Scientist: The target is holo-[acyl-carrier-protein] synthase from Ignavibacteria, possibly a single domain of it.
Target sequence: MIVGTGVDIIEIDRIQKSIERYEDRFLNKIYTPTEIEYCSAKADKYRRFAARWAIKEAVYKALMKFDETIAWKDISVKNDSDGAPVLEELEKITRIKEMGISVHITLSHSNNYAVAMAIAEK
Starting binder, a nanobody: QVQLQESGGGLVQAGGSLRLSCAASGSTISDFVVDWDRQAPGKQRELVATIYSDGSTKYADSVKGRFTISRDNAKNTVYLQMNSLKPEDTAVYYCNAFNVVPRRGLLDYWGQGTQVTVSS
Structures and binding verdicts alike come from computation here; nothing has been measured. The first trial is G105V. Counting straight along the chain, G105 sits in the binder's CDR3 loop, where it only just reaches the target's W53 and E57. Does the valine variant retain, exceed or fall short of the starting design's binding?

Colleague: It falls far short, by prediction. With V105 in place, the model no longer settles on a trustworthy way of docking, so there are no new contacts to read. Glycine has no side chain, and a likely reason is that even valine's modest bulk is too much at this spot. The starting design stays the current lead.

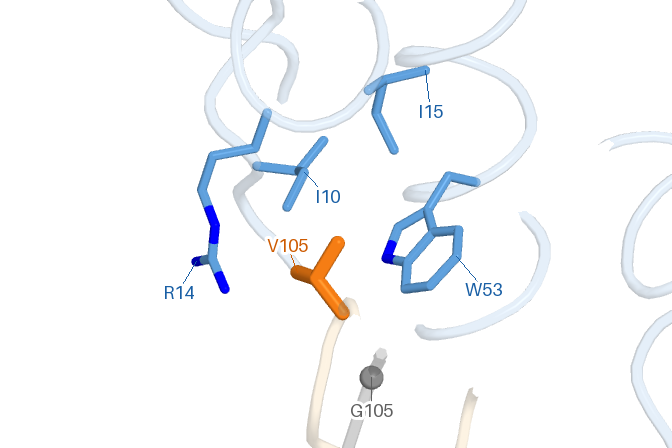
Close-up of G105V with the target's I10, R14, I15 and W53; the old side chain is gray, the new one orange and the target's residues blue. The close-ups each come from a single predicted structure, whose polar contacts are dashed; the text counts only contacts that most of the models share.

Scientist: Next trial, two changes together: Y52I and G105N. Y52 is in CDR2 and lies against the target's R25, while G105 has those slight contacts with W53 and E57. Good idea or bad idea for binding?

Colleague: Bad idea; predicted binding drops a long way. Again no dependable docked arrangement comes out, so neither I52 nor N105 can be given contacts. Isoleucine gives up tyrosine's aromatic ring and hydroxyl beside R25, and asparagine puts a side chain where there was none. Either could be the cause, and the pair can't say which. The lead is unchanged.

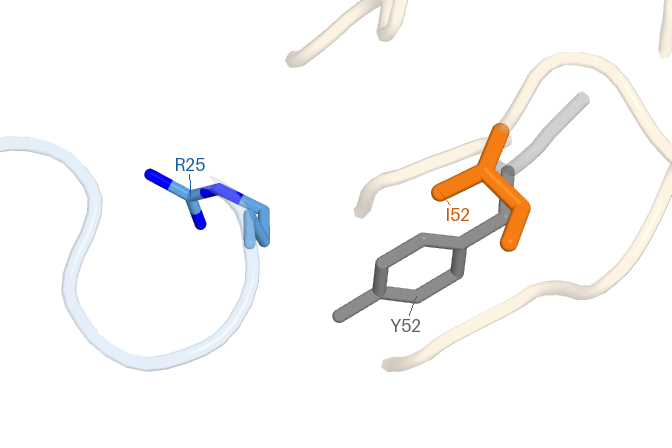
Close-up of Y52I, with the target's R25.

Scientist: What about N99K? N99 is in CDR3 and hydrogen-bonds to the target's K29. How does the lysine variant stack up against the current lead?

Colleague: Well behind it, according to the prediction. The docking is lost once more, and K99 has no contacts that can be trusted. The probable reason is charge: the change sets a positive side chain opposite the target's own lysine, where a neutral, polar one had been bonding to it. N99 stays.

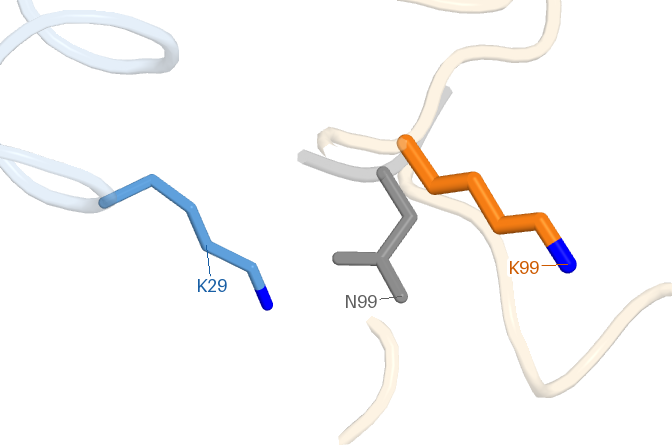
Close-up of N99K, with the target's K29.

Scientist: Suppose D31E is introduced. D31 is in CDR1 and makes only marginal contact with the target's K29. What happens to binding?

Colleague: Probably little change at all; the variant is predicted to be about level with the current lead. E31 makes no lasting contact with the target. Both residues are acidic, and the original touched so little that there was not much to lose. With no gain to justify it, the change isn't carried forward.

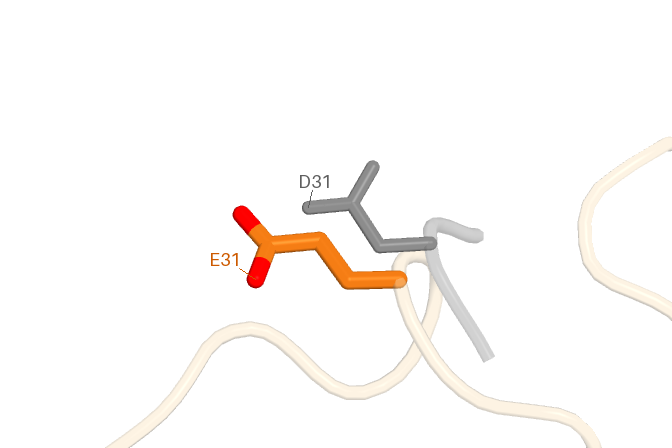
Close-up of D31E; no target residue is close enough to be drawn.

Scientist: Now V100S, in the middle of CDR3. V100 nestles among the target's F26, I30, W53 and W72, and its backbone hydrogen-bonds to W72. Would you expect this variant to bind less well than the lead?

Colleague: Yes, its predicted binding is much weaker. The model finds no convincing docked position for the serine variant. V100 sits among greasy and aromatic target residues, and serine is smaller and polar, so it probably can't replace that hydrophobic contact. Valine stays.

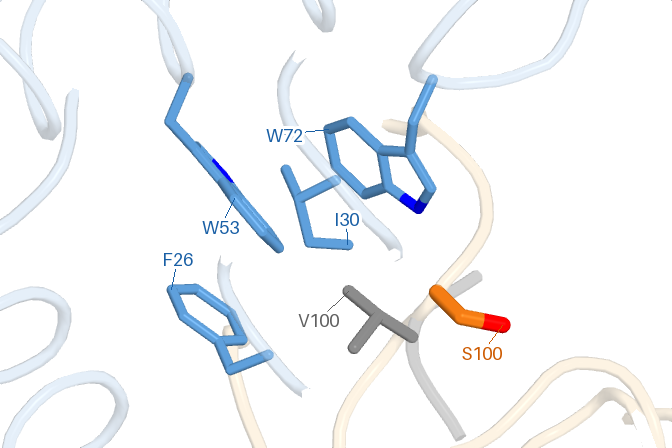
Close-up of V100S, with the target's F26, I30, W53 and W72.

Scientist: Another pair, both in CDR3: R103I and D108E. R103 lies over the target's Y60, K61 and M64, with a backbone hydrogen bond to E57. D108 hydrogen-bonds to Y22. Does this variant retain, exceed or fall short of the lead's binding?

Colleague: It exceeds it, by prediction. I103 keeps everything R103 had, including the backbone bond to E57. E108 keeps the hydrogen bond to Y22 and now rests against that ring as well, though the binder's L106 loses its own contact with Y22. One plausible benefit is taking a positive charge away from the target's K61, but the two changes were made together, so neither can claim the credit. Both are carried forward in the new lead.

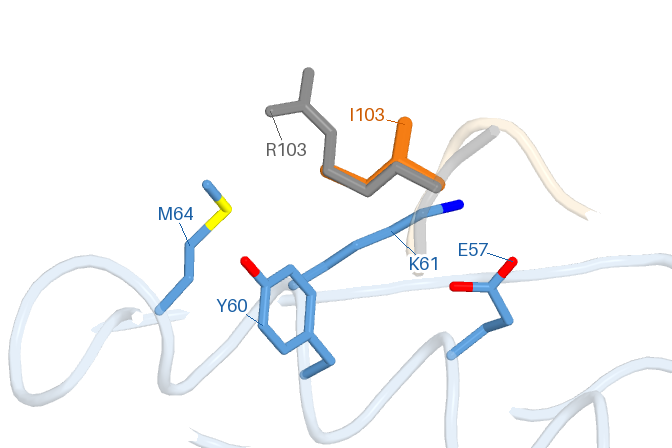
Close-up of R103I, with the target's E57, Y60, K61 and M64.

Scientist: On that new lead, P102F. P102 is next door in CDR3 and touches the target's Y60 and W72. Good idea or bad?

Colleague: Good idea; affinity is predicted to rise. F102 still meets Y60 and W72, and it also reaches K56, E57, A71 and I75. This is a single change, so the gain belongs to it. Phenylalanine's larger, flat hydrophobic ring probably covers more of this surface than proline can. F102 joins the lead.

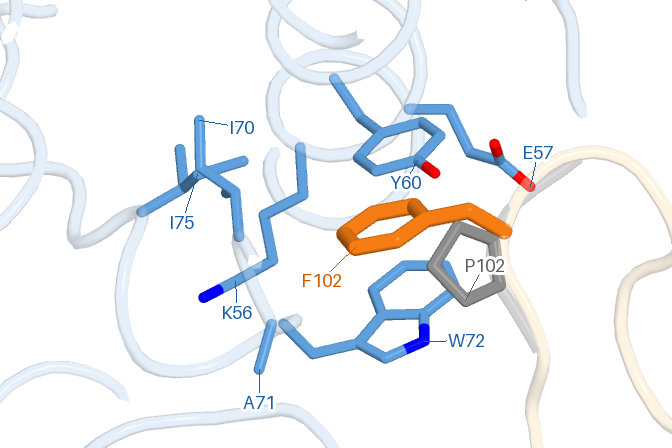
Close-up of P102F, with the target's K56, E57, Y60, I70, A71, W72 and I75.

Scientist: G105N again, this time alone and on the improved lead. G105 still makes only slight contact with the target's W53 and E57. How does it compare?

Colleague: Behind the lead, in the prediction, though this time the docking holds. N105 lies against W53, and the binder's N96 picks up a hydrogen bond and contact with Y22. Those are gains, so the contacts don't explain the drop. As with valine, the likeliest culprit is having any side chain at all at 105. Glycine stays.

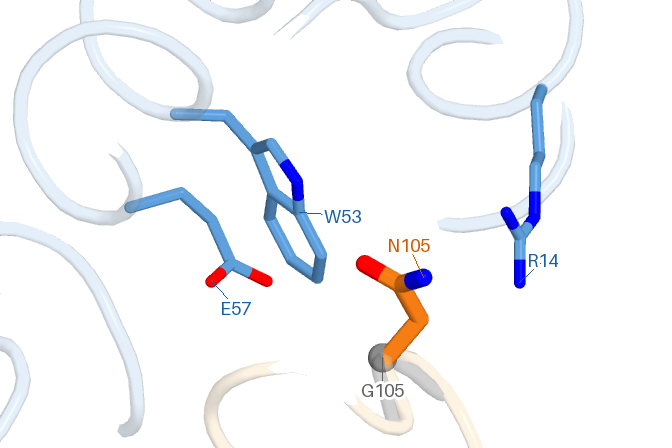
Close-up of G105N, with the target's R14, W53 and E57.

Scientist: If phenylalanine suits 102, suppose a still larger aromatic goes there: F102W. F102 currently covers the target's K56, E57, Y60, A71, W72 and I75. What would happen?

Colleague: Binding is predicted to weaken severely. The model gives no reliable docking for W102, so its contacts can't be compared. Tryptophan is aromatic too, which leaves size as the likely problem: the space that takes phenylalanine may not take the bigger double ring. F102 stays.

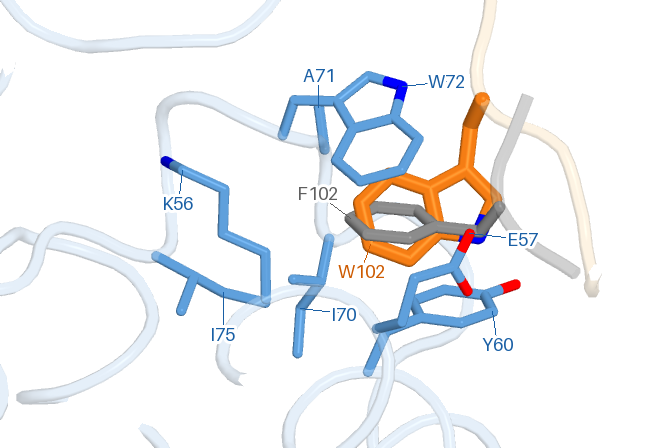
Close-up of F102W, with the target's K56, E57, Y60, I70, A71, W72 and I75.

Scientist: Next, V101I with L106K, both in CDR3. V101 just grazes the target's E57 and W72, and L106 just grazes S18 and W53. Would you expect this pair to bind less well than the lead?

Colleague: Yes, and by a wide margin, according to the prediction. Neither I101 nor K106 ends up in a docking the model can stand behind. V101I is the milder swap, one greasy side chain for a slightly larger one. L106K trades a hydrophobic residue for a charged one, so it is the likelier cause, but this trial can't separate them. Neither is kept.

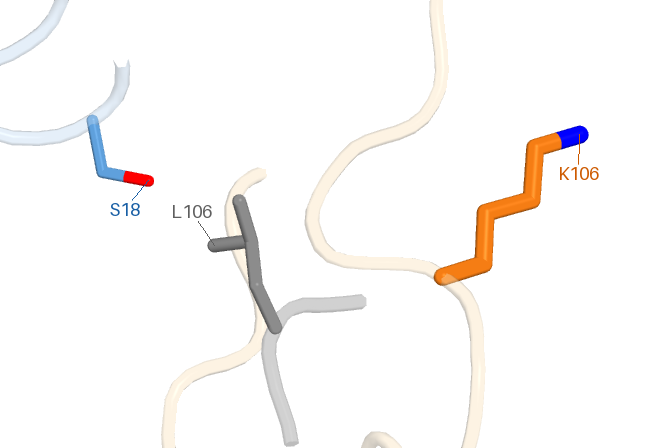
Close-up of L106K, the variant laid onto the earlier design's pose, with the target's S18.

Scientist: Then D35N with F98L. D35, in CDR1, forms a salt bridge with the target's R25 and lies against it. F98, in CDR3, touches Y22, R25 and F26. Does the variant hold the lead's level?

Colleague: It falls short, by prediction, though not drastically. N35 still hydrogen-bonds to R25, but the salt bridge is gone. L98 keeps Y22 and R25 and loses F26, which the binder's L106 now touches instead. Losing the negative charge opposite an arginine is a reasonable explanation, and losing the aromatic ring at 98 may matter too. The lead keeps D35 and F98.

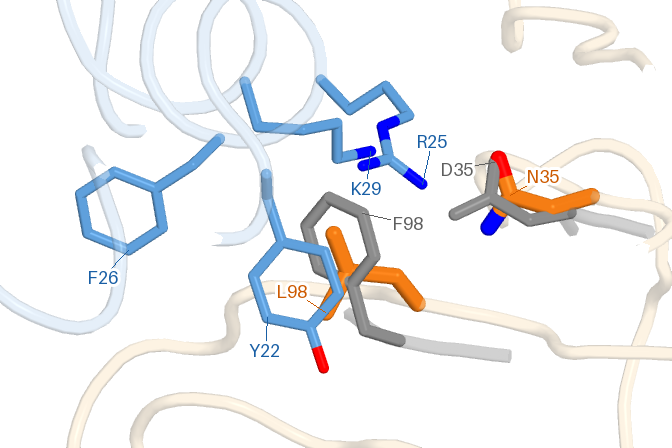
Close-up of F98L and D35N, with the target's Y22, R25, F26 and K29.

Scientist: Back to 106 with a single change, L106S. In the lead, L106 makes only those slight contacts with the target's S18 and W53. Good idea or bad idea?

Colleague: Bad idea; predicted binding falls sharply, and no credible docking survives. That is a lot to lose from a residue with such light contacts, and the contacts alone don't account for it. Serine is small and polar, so the position probably needs a hydrophobic side chain. Leucine stays.

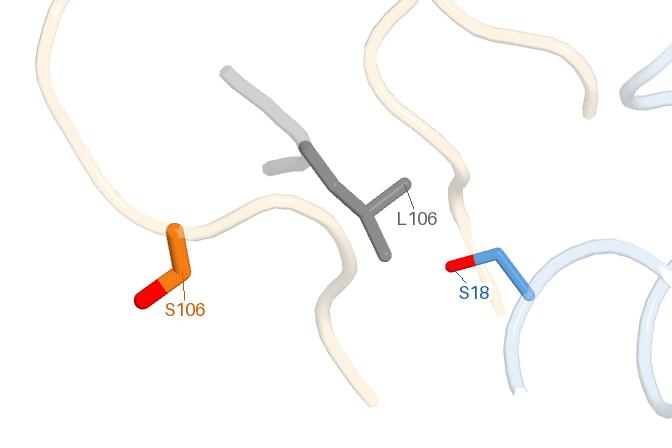
Close-up of L106S, the variant laid onto the earlier design's pose, with the target's S18.

Scientist: Y52Q and V101Y together. Y52 lies against the target's R25, and V101 lightly touches E57 and W72. How does this one stack up?

Colleague: Far behind the lead, as predicted. Q52 makes no lasting contact. Y101 reaches T69, and the binder's F98 gains K29, but the salt bridge from the binder's D37 to R21 disappears, as does V100's backbone hydrogen bond to W72. The much bulkier tyrosine may be pushing the loop out of place, though Y52Q could share the blame. Neither change is kept.

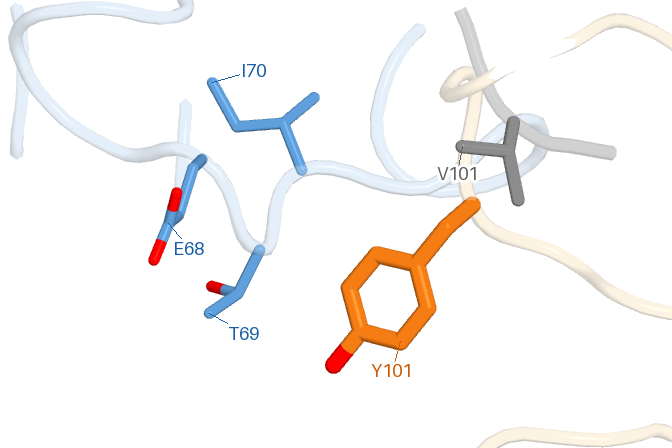
Close-up of V101Y, the old binder laid onto the new pose, with the target's E68, T69 and I70.

Scientist: Suppose N99G and I103V go in. N99 hydrogen-bonds to the target's K29 and lies against it. I103 touches Y60, K61 and M64, with its backbone bonded to E57. What happens?

Colleague: Binding is predicted to weaken. G99 has no lasting contact with the target, so the link to K29 is gone. V103 keeps the backbone bond to E57 and its contact with Y60 and K61, but no longer reaches M64. V100's backbone bond to W72 is lost as well. Both changes shorten a side chain that was in contact, which probably explains the drop, without showing which one costs more. The lead stands.

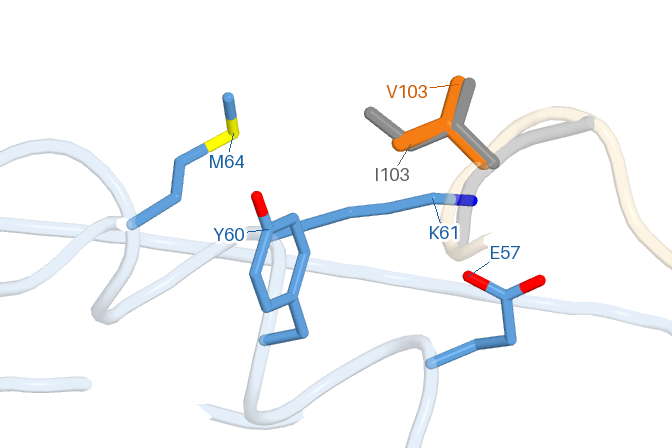
Close-up of I103V, with the target's E57, Y60, K61 and M64.

Scientist: Two lysines now, Y52K and E108K. Y52 lies against the target's R25, and E108 hydrogen-bonds to Y22 and rests on it. Would you expect this one to bind less well than the lead?

Colleague: No, comparable binding is predicted. K52 still lies against R25, and K108 still touches Y22 but without the hydrogen bond. Elsewhere, the binder's D31 gains a backbone hydrogen bond to K29 and F98 gains contact with K29, while F102 lets go of I75. The gains and losses seem to cancel out. Neither lysine is adopted.

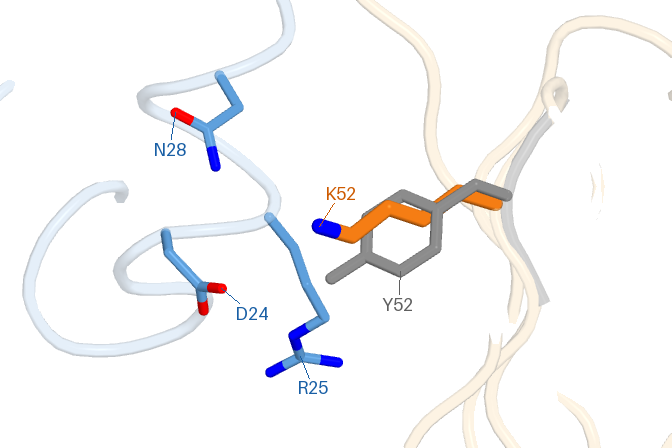
Close-up of Y52K, with the target's D24, R25 and N28.

Scientist: V33M with Y52E. V33, in CDR1, and Y52 both lie against the target's R25. Does the pair retain, exceed or fall short of the lead's binding?

Colleague: It exceeds it, by prediction. M33 still lies against R25, while E52 hardly reaches it. Around them, the binder's D35 gains a salt bridge with R21, T50 a hydrogen bond to R25, and N96 one to Y22. In exchange, D35, T50 and F98 give up their packing contacts with R25. An acid near the target's arginines is a plausible help, but the pair isn't separated, so the methionine may matter as much. Both go into the lead.

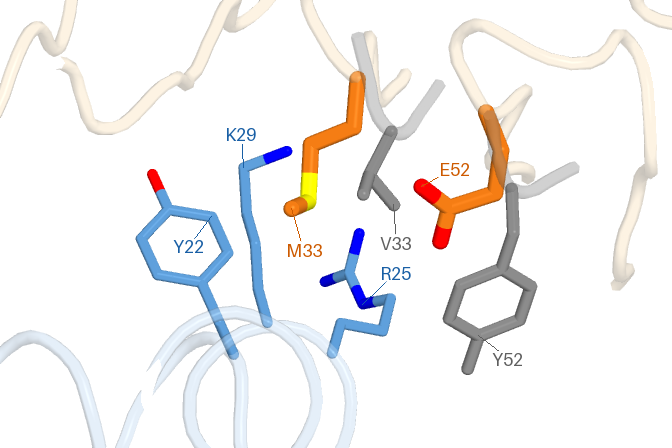
Close-up of V33M and Y52E, with the target's Y22, R25 and K29.

Scientist: And on that lead, D35L with L106M. D35 now has salt bridges with the target's R21 and R25, and L106 touches R14, F26 and W53. How does the variant compare?

Colleague: Behind the lead, in the prediction. L35 touches Y22, but both salt bridges are gone. M106 keeps all of leucine's contacts and adds I15 and S18. The binder's N96 gains a hydrogen bond to R21, T50 trades its hydrogen bond with R25 for plain contact, and the binder's K58 comes close to R25, like charge near like. Losing the acid that faces two arginines is the likeliest reason, though the changes came together. Neither is kept.

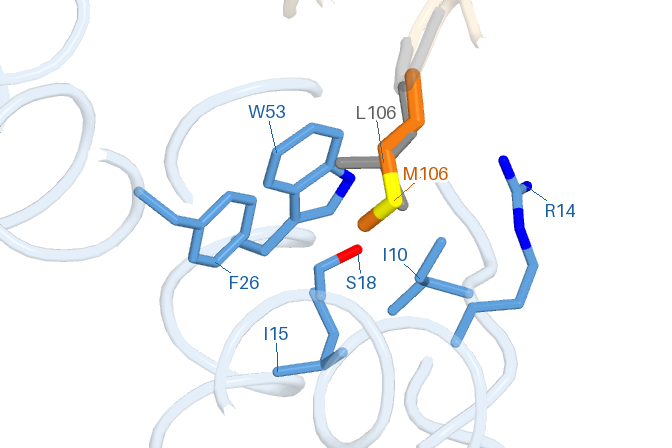
Close-up of L106M, with the target's I10, R14, I15, S18, F26 and W53.

Scientist: So which design is the overall best, and how does it compare with the start?

Colleague: The lead from the V33M and Y52E trial. It carries V33M, Y52E, P102F, R103I and D108E, and it is predicted to bind far better than the starting nanobody.
Final sequence: QVQLQESGGGLVQAGGSLRLSCAASGSTISDFMVDWDRQAPGKQRELVATIESDGSTKYADSVKGRFTISRDNAKNTVYLQMNSLKPEDTAVYYCNAFNVVFIRGLLEYWGQGTQVTVSS

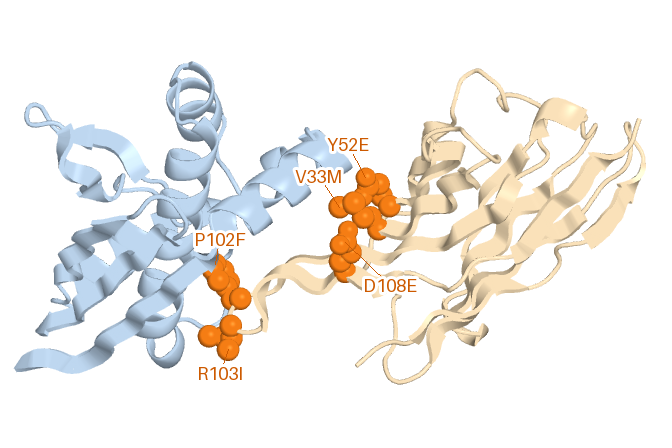
The whole final complex, target pale blue and binder pale orange, with the side chains that differ from the start as orange spheres.

Scientist: What, then, does this target want from a binder?

Colleague: The predictions favor a mostly hydrophobic CDR3 with acids beside it. V100 sits among the target's F26, I30, W53 and W72, and serine is predicted to fail there. Position 102 wants phenylalanine over Y60 and W72: proline covers less, and tryptophan appears to be too much. At 103, isoleucine does well over Y60 and K61, though it was only ever changed alongside another residue. Position 106 should stay hydrophobic: serine alone ruins the prediction, and lysine fails in a pair.

The target's R21 and R25 call for negative charge. D35 supplies it, and both variants without that acid are predicted to be weaker, each with a second change present. Position 52 is less clear: glutamate appears in a winning pair, yet lysine in another pair costs nothing. Position 108 is similarly tolerant, with glutamate in a winning pair and lysine in a neutral one.

Facing K29, keep N99, which is polar and uncharged; lysine there is predicted to be ruinous.

Avoid any side chain at G105, since valine and asparagine are each predicted to hurt when tried alone. Be wary of enlarging V101 too: both attempts score badly in the predictions, though never on their own.